# Reading a minibinder interface on a UBP-type domain

The starting design was a helical minibinder of 86 residues, modelled against a UBP-type domain-containing protein. Nothing was measured in a laboratory: the structures were computed, and every effect was judged from the predicted interface.

Target sequence: MTGSGCTHLDQTRDVAPSGDGCVECLEAGGRWVHLRVCMTCGHVGCCDSSPGKHATAHFRAQDHPLVQSYEPGEDWWWCYLDEAVLKVAGKPTLTYR

Starting binder sequence: QIKSIEDLKKIMKEAMKELGESVSDPKIDFLLSNADLILEEGFKYLKDGTYKNSKKMKKVFEIFKELYEEYGEEFENILIKNFGLQ

Folding the sequences together gives this model.
Amino acid sequence: MTGSGCTHLDQTRDVAPSGDGCVECLEAGGRWVHLRVCMTCGHVGCCDSSPGKHATAHFRAQDHPLVQSYEPGEDWWWCYLDEAVLKVAGKPTLTYR
Amino acid sequence: QIKSIEDLKKIMKEAMKELGESVSDPKIDFLLSNADLILEEGFKYLKDGTYKNSKKMKKVFEIFKELYEEYGEEFENILIKNFGLQ
Repeated sequence: MTGSGCTHLDQTRDVAPSGDGCVECLEAGGRWVHLRVCMTCGHVGCCDSSPGKHATAHFRAQDHPLVQSYEPGEDWWWCYLDEAVLKVAGKPTLTYR
Repeated sequence: QIKSIEDLKKIMKEAMKELGESVSDPKIDFLLSNADLILEEGFKYLKDGTYKNSKKMKKVFEIFKELYEEYGEEFENILIKNFGLQ
């Protein structure tokens, strides 16, 4: 139950997820495997097992370091800068339907 | 069997990608994003017994150990089923 010591949590906001699918995949007609939601701006992007790897591309383009899983039943976060999984209390678990 | 180091690198990447399609885990994403580094250092070790003991490689080993404890059987089954490795 210990946090990773992530110092980037002050960059998170009460985000509204962009939608129920990966933004870039929907635009291009691509597919995704699993989804992540950016906790700074709400961008929904696909995981690195997906052809597009759009969640990671979003981090690299925007410097928003924290994502939450967008998959049902998952509440973990990932920090791209610390390269660590964390649980964050007091934030809603976000998911698509 | 395995005909080159590049063949083995491809097999390991594809097996890890298939695992990531089966389970949702950000540690798999991490390993996939660092796959070329991981495989390059791993083959240096096999070839001459050395690899760079960096902070990145230390994190990689920690994450790989955690994943293998959680999904090692599934990963081995993927290798056997799809690539004939044991």

On the binder's helix 1, Lys17 hydrogen-bonded to the backbone of target Ser49, the backbone of Gly20 bonded to target His34, and Glu21 rested on target Val33. Ser24, in the following loop, also met His34. Helix 2 ran across the target with Pro26, Asp29, Phe30, Leu32 and Ser33, touching two tryptophans, Arg36 and the loop around Asp48. From helix 3, binder Lys56 formed a salt bridge with target Glu83.

Each step applied one or more swaps to the current lead, meaning the best design so far, and was compared with it.

## The turn into helix 2

Step 1 was Pro26→Arg. This proline, at the start of the binder's helix 2, lay against target Trp76, Trp78 and Val85. The variant ranked far worse, and no reliable bound arrangement emerged. Proline suits the first turn of a helix and offers a compact nonpolar ring to aromatic neighbors. A long, charged arginine probably served neither purpose.

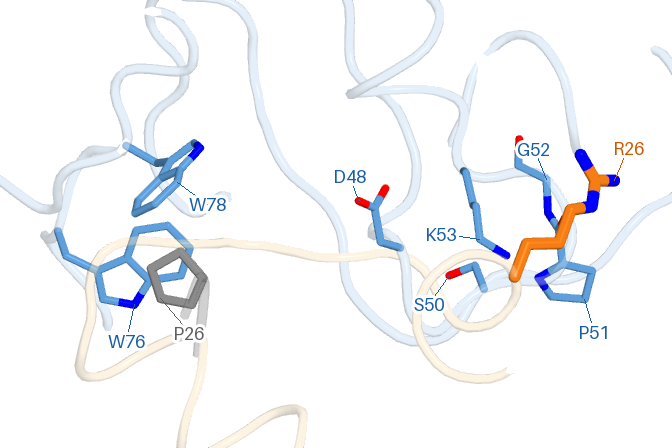
Pro26→Arg overlaid on the earlier pose near target Trp76 and Trp78, with the old side chain gray, the new one orange and target residues blue. Here and below, any dashes link polar atoms that lie close in one sampled model; the discussion ignores those that don't recur across predictions.

In step 2, Ser24→Glu replaced a loop serine that touched target His34 and hydrogen-bonded to target Arg36 and Glu74. The swap was predicted to be strongly deleterious, leaving the binder's placement uncertain. A small hydroxyl can both donate and accept hydrogen bonds, which suits a spot between opposite charges. Glutamate was likely too long, and Glu74 may have repelled it.

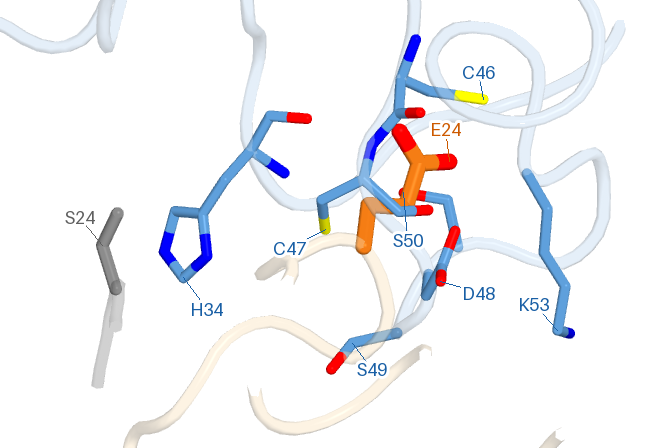
Ser24→Glu overlaid on the earlier pose, with target His34, Asp48 and Ser49.

Step 3 combined Glu21→Gln/Pro26→Arg, changing the binder's contacts with target Val33 and the tryptophan pair. It underperformed badly in silico, with no dependable pose. Arg26 had done similar damage alone, so this said little about Gln21 except that it offered no rescue.

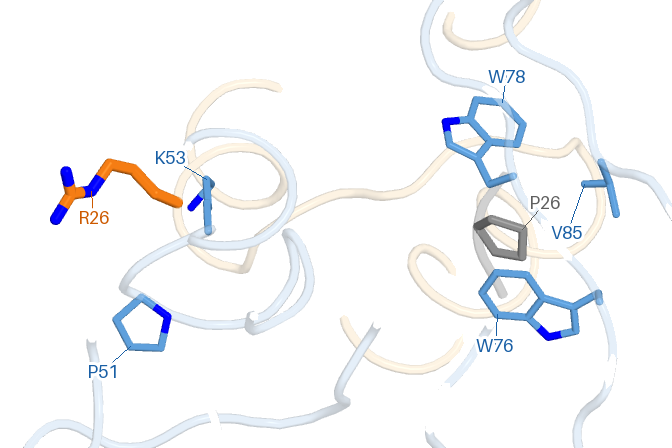
Pro26→Arg overlaid on the earlier pose, with target Trp76, Trp78 and Val85.

## Helices 2 and 3 and their flanking contacts

Step 4 made Asp25→Gly/Lys59→Tyr. Binder Asp25 only grazed target Arg36, and Lys59 just reached target Asp82 and Glu83. The pair was computed to be highly unfavorable, and the complex could not be modelled with confidence. Such faint contacts did not explain the loss. An aspartate just before a helix often caps it, so glycine may have loosened the turn, but the two swaps were not separated.

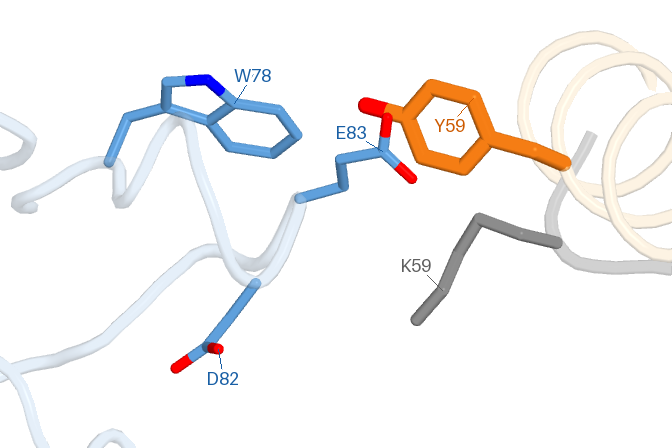
Lys59→Tyr overlaid on the earlier pose beside target Trp78, Asp82 and Glu83.

Step 5 introduced Ser33→Tyr/Lys59→Asn/Glu62→Lys/Glu76→Lys. Binder Ser33 hydrogen-bonded to target Asp48, Lys59 skimmed target Asp82 and Glu83, and neither binder glutamate had a lasting target contact. This design ranked better and became the current lead, with all four swaps carried forward.

Tyr33 gave up the bond to Asp48 and lay against Thr56 and Arg60 on a target helix. Asn59 hydrogen-bonded to both the backbone and the side chain of target Glu83, while the new lysines stayed off the interface. Target Val85 now touched binder Lys27 instead of Pro26. An aromatic ring reaching new surface and an amide making directed bonds were both plausible gains, though this step could not divide the credit.

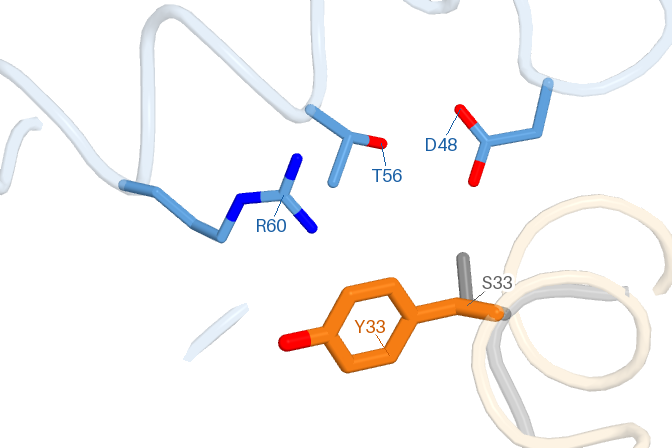
Ser33→Tyr with target Asp48, Thr56 and Arg60.

Step 6 brought Leu32→Arg/Tyr33→His/Asn59→Asp/Ile63→Val. In the lead, Leu32 sat against target Asp48, Tyr33 against Thr56 and Arg60, and Asn59 bonded to Glu83, while Ile63 brushed Trp78 and Glu83. The set was expected to hurt severely, and it gave no trustworthy pose. Aspartate lacks asparagine's side-chain hydrogen-bond donor and would put a negative charge beside Glu83, but any of the four swaps could have contributed.

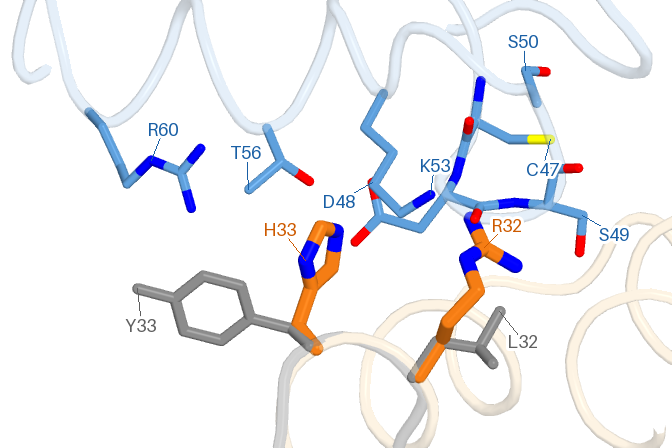
Tyr33→His and Leu32→Arg overlaid on the earlier pose, with target Asp48, Lys53, Thr56 and Arg60.

Step 7 was Asp25→Gln/Pro26→Thr/Tyr33→Asp/Lys56→Arg. These binder positions supplied, in order, the faint contact with target Arg36, the packing on the tryptophans, the packing on Thr56 and Arg60, and the salt bridge to Glu83. The variant ranked far below the lead, with its position unresolved. Arginine at least preserved the charge at binder position 56, so the loss of two rings and a possible helix cap seemed the likelier trouble.

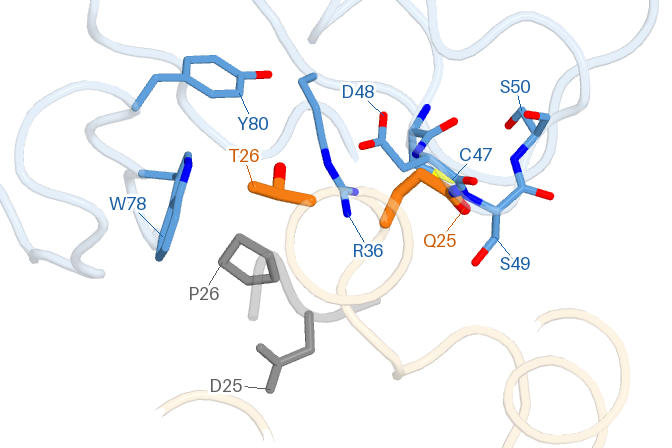
Pro26→Thr and Asp25→Gln overlaid on the earlier pose, with target Arg36, Asp48 and Trp78.

In step 8, the swaps were Met16→Ala/Asp25→Glu/Phe30→Val/Tyr33→Asp. Binder Met16 and Asp25 made only glancing contact with target Ser49 and Arg36, respectively. Phe30 lay on target Trp78 and Glu83, and Tyr33 on Thr56 and Arg60. The prediction was strongly unfavorable and did not settle on a credible complex. Removing two aromatic rings probably stripped away much packing surface, although no swap was isolated.

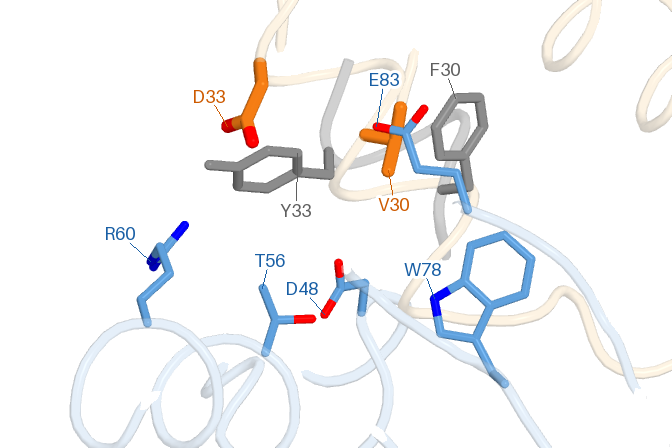
Tyr33→Asp and Phe30→Val overlaid on the earlier pose, with target Thr56, Arg60, Trp78 and Glu83.

Step 9 applied Gly20→Asn/Glu21→Phe/Tyr33→Asp/Lys56→Tyr, at the binder's contacts with target His34, Val33, the Thr56 and Arg60 patch, and Glu83. It underperformed by a wide margin, again without a reliable pose. Tyrosine could not keep the salt bridge, and asparagine may have crowded the close backbone approach to His34. Binder Asp33 had now appeared in three poor variants, despite the chance of pairing with target Arg60, but always alongside other swaps.

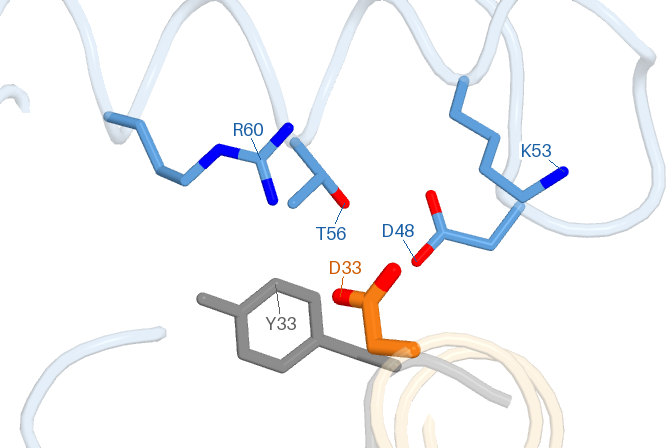
Tyr33→Asp overlaid on the earlier pose among target Asp48, Lys53, Thr56 and Arg60.

## The rim and the binder behind it

Step 10 paired Val23→Gln/Lys27→Met. Binder Val23 lightly touched target His34, and Lys27 leaned on target Val85. Together the swaps were predicted to be very deleterious, and the docking became uncertain. The contacts offered little explanation, since methionine should also be able to pack against valine. The shape of the binder's loop may have been disturbed.

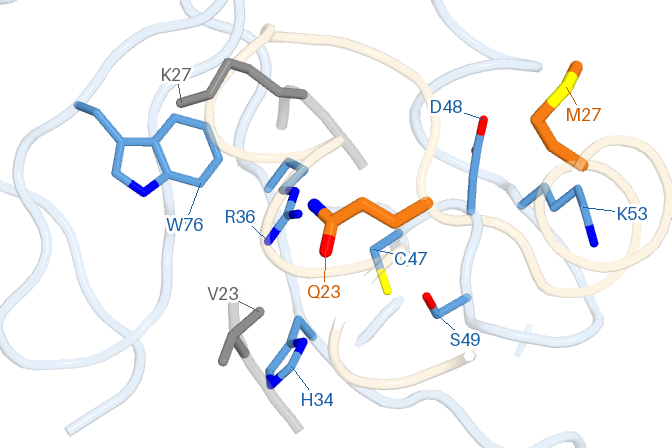
Lys27→Met and Val23→Gln overlaid on the earlier pose, with target His34, Arg36 and Trp76.

Step 11 was Met12→Phe, at a position in the binder's helix 1 with no persistent target contact. It outperformed the lead in silico and was kept. Phe12 made no lasting contact either, so the interface did not account for the gain. A larger, stiffer side chain may have improved packing within the binder.

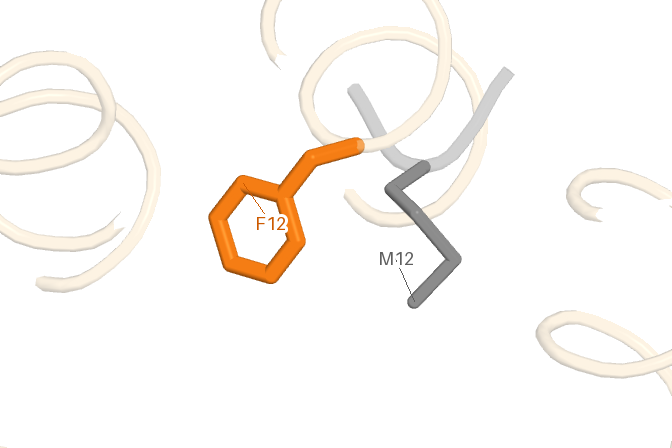
Met12→Phe, with no target residue near enough to be drawn.

Step 12, Leu32→Tyr, changed the binder leucine that rested on target Asp48. The result ranked far worse. Tyr32 packed against target Lys53 instead, binder Pro26 regained target Val85, and binder Lys17 no longer sat close to the like charge of Lys53. However, binder Asp29 lost its hydrogen bond to the Asp48 backbone, and Tyr33 came away from target Thr56. The bulky ring seemed to have shifted helix 2, costing its neighbors more than it added.

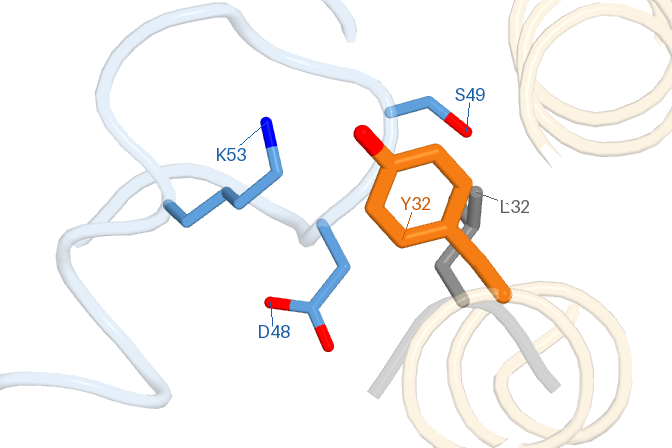
Leu32→Tyr beside target Asp48, Ser49 and Lys53.

In step 13, Asn59→Lys restored the starting residue where the binder's asparagine hydrogen-bonded to the backbone of target Glu83. The reversal was computed to be highly unfavorable. Lys59 made only fleeting contact with target Asp82 and Glu83. Lysine might seem the natural partner for two acids, but a short, well-placed amide apparently did more than a charge on a flexible chain. This isolated Asn59 as important to the lead.

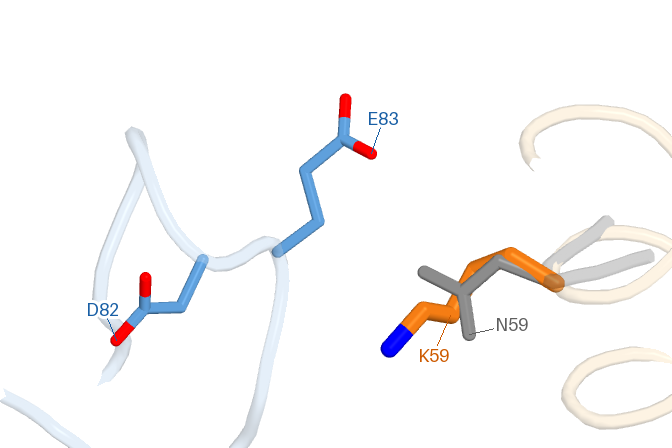
Asn59→Lys near target Asp82 and Glu83.

Step 14 made Leu37→Ile/Phe43→Ile in the binder's helix 2, where neither residue regularly touched the target. The pair was predicted to be beneficial, and both swaps entered the current lead. The isoleucines also stayed off the interface, but binder Asp29 gained packing against target Cys47. A small adjustment of the helix could have seated Asp29 more closely, though which swap mattered remained unknown.

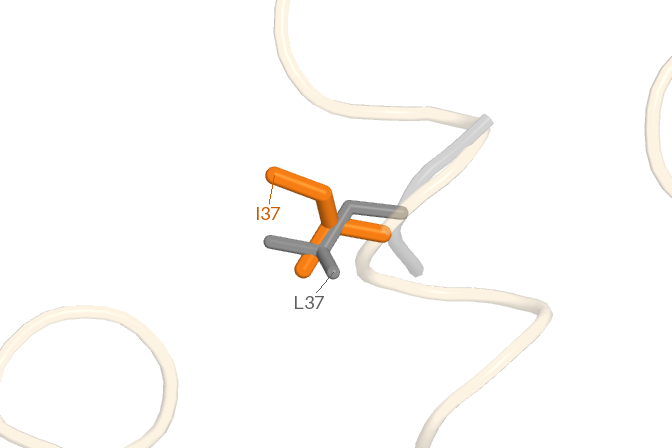
Leu37→Ile, with no target residue within drawing range.

## Around target Arg36 and His34

Step 15 was Asp29→Asn. The binder's aspartate formed a salt bridge with target Arg36, packed against Cys47 and Asp48, and hydrogen-bonded to the Asp48 backbone, while lying close to that residue's negative charge. The swap was expected to hurt greatly, and no convincing pose remained. Asparagine has nearly the same shape but no charge, which suggested that the salt bridge outweighed any repulsion from Asp48.

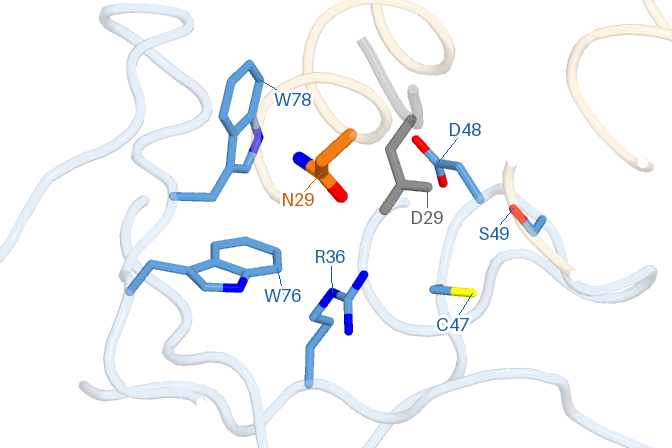
Asp29→Asn with target Arg36, Cys47, Asp48 and Ser49.

Step 16 put Asp29→Ser at the same site, between target Arg36 and the Cys47 and Asp48 loop. This variant also ranked far worse and could not be placed reliably. Serine is polar but shorter and neutral, so the result again pointed to a need for the carboxylate.

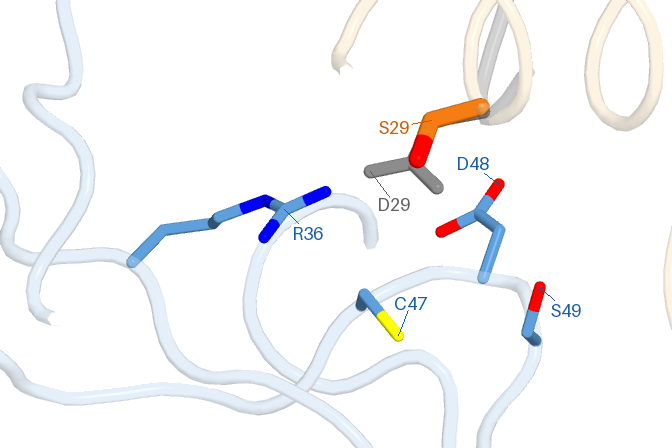
Asp29→Ser overlaid on the earlier pose, with target Arg36, Cys47 and Asp48.

In step 17, Glu21→Asp shortened the binder side chain that lay on target Val33. It underperformed the lead, though less severely than the swaps at position 29. Asp21 only brushed target Val33, His34 and Ser49. With the charge unchanged, the likely loss was the extra methylene that let glutamate reach the valine.

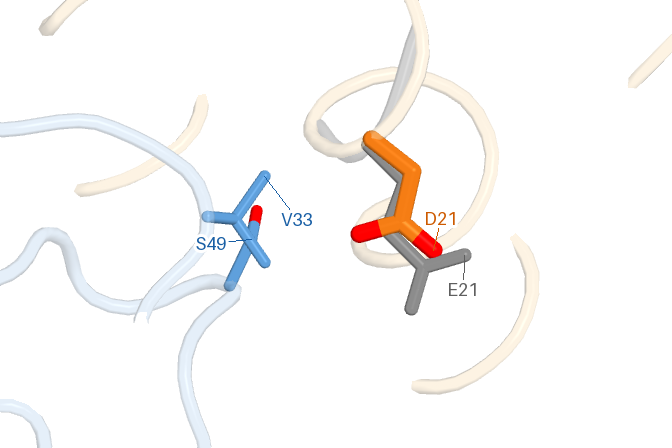
Glu21→Asp near target Val33 and Ser49.

Step 18 combined Ser24→Ile/Leu32→Val. Binder Ser24 touched target His34 and bonded to Arg36 and Glu74, and Leu32 rested on target Asp48. The combination was computed to be very unfavorable, with no dependable bound arrangement. Like glutamate earlier, isoleucine put more bulk where a small hydroxyl had fitted, and its side chain cannot form hydrogen bonds. The shorter Val32 may have added to the loss.

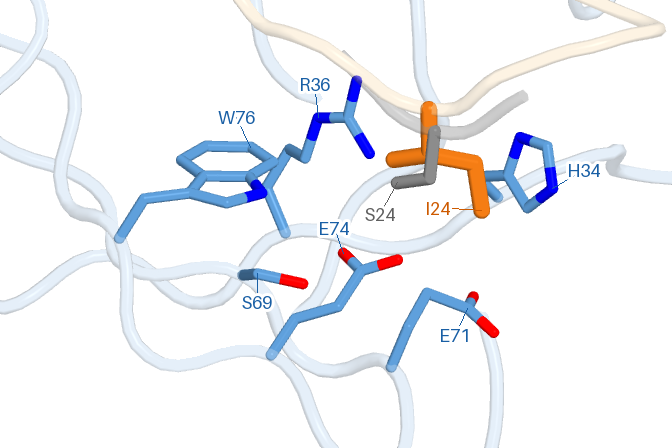
Ser24→Ile overlaid on the earlier pose, with target His34, Arg36 and Glu74.

Step 19 was Glu21→Gln/Asp29→Pro, altering the binder's contact with target Val33 and its bonds to Arg36 and the Asp48 backbone. It ranked far below the lead and yielded no credible complex. Proline removed the charge, as the other swaps at position 29 had, and could also have distorted helix 2. The effect of Gln21 itself stayed unknown.

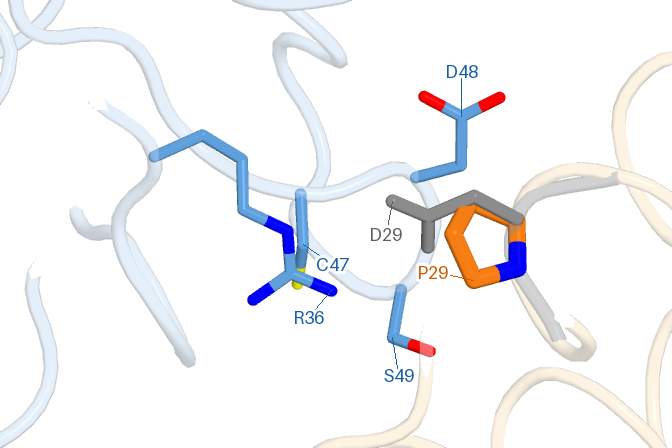
Asp29→Pro overlaid on the earlier pose, with target Arg36, Cys47 and Asp48.

## The whole interface

The best design was the lead from step 14, which carried Met12→Phe/Ser33→Tyr/Leu37→Ile/Phe43→Ile/Lys59→Asn/Glu62→Lys/Glu76→Lys. It ranked far better than the start, and its interface was predicted with confidence. In this model, binder Tyr33 also hydrogen-bonded to target Arg60.

Best binder sequence: QIKSIEDLKKIFKEAMKELGESVSDPKIDFLLYNADIILEEGIKYLKDGTYKNSKKMKNVFKIFKELYEEYGEEFKNILIKNFGLQ

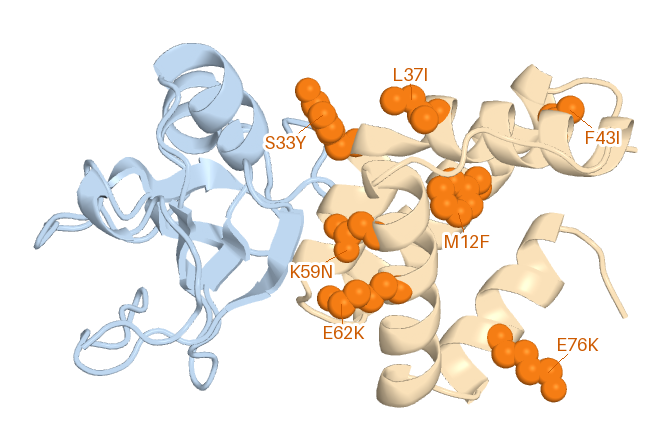
The whole final complex, with the target pale blue, the binder pale orange and side chains that differ from the start as orange spheres.

For this target, the predictions favored a closely fitted center on the binder: a small hydroxyl at position 24 between target Arg36 and Glu74, proline at 26 against the target's tryptophans, and aspartate at 29 paired with Arg36. Around it, they favored leucine at 32 against target Asp48, an amide at 59 for the backbone of target Glu83, and glutamate's reach at 21 toward target Val33. Single swaps supported each of these preferences.

Binder Gly20 at target His34, Lys27 on Val85, Phe30 on Trp78, Tyr33 on Thr56 and Arg60, and Lys56 paired with Glu83 completed the modelled interface, but were changed only in combinations. Hydrophobic swaps away from the target also improved the ranking, perhaps by steadying the binder. The predictions argued against enlarging binder Ser24 or Leu32, putting arginine in place of Pro26, neutralizing Asp29, shortening Glu21, or trading the hydrogen bond of Asn59 for a loosely placed positive charge.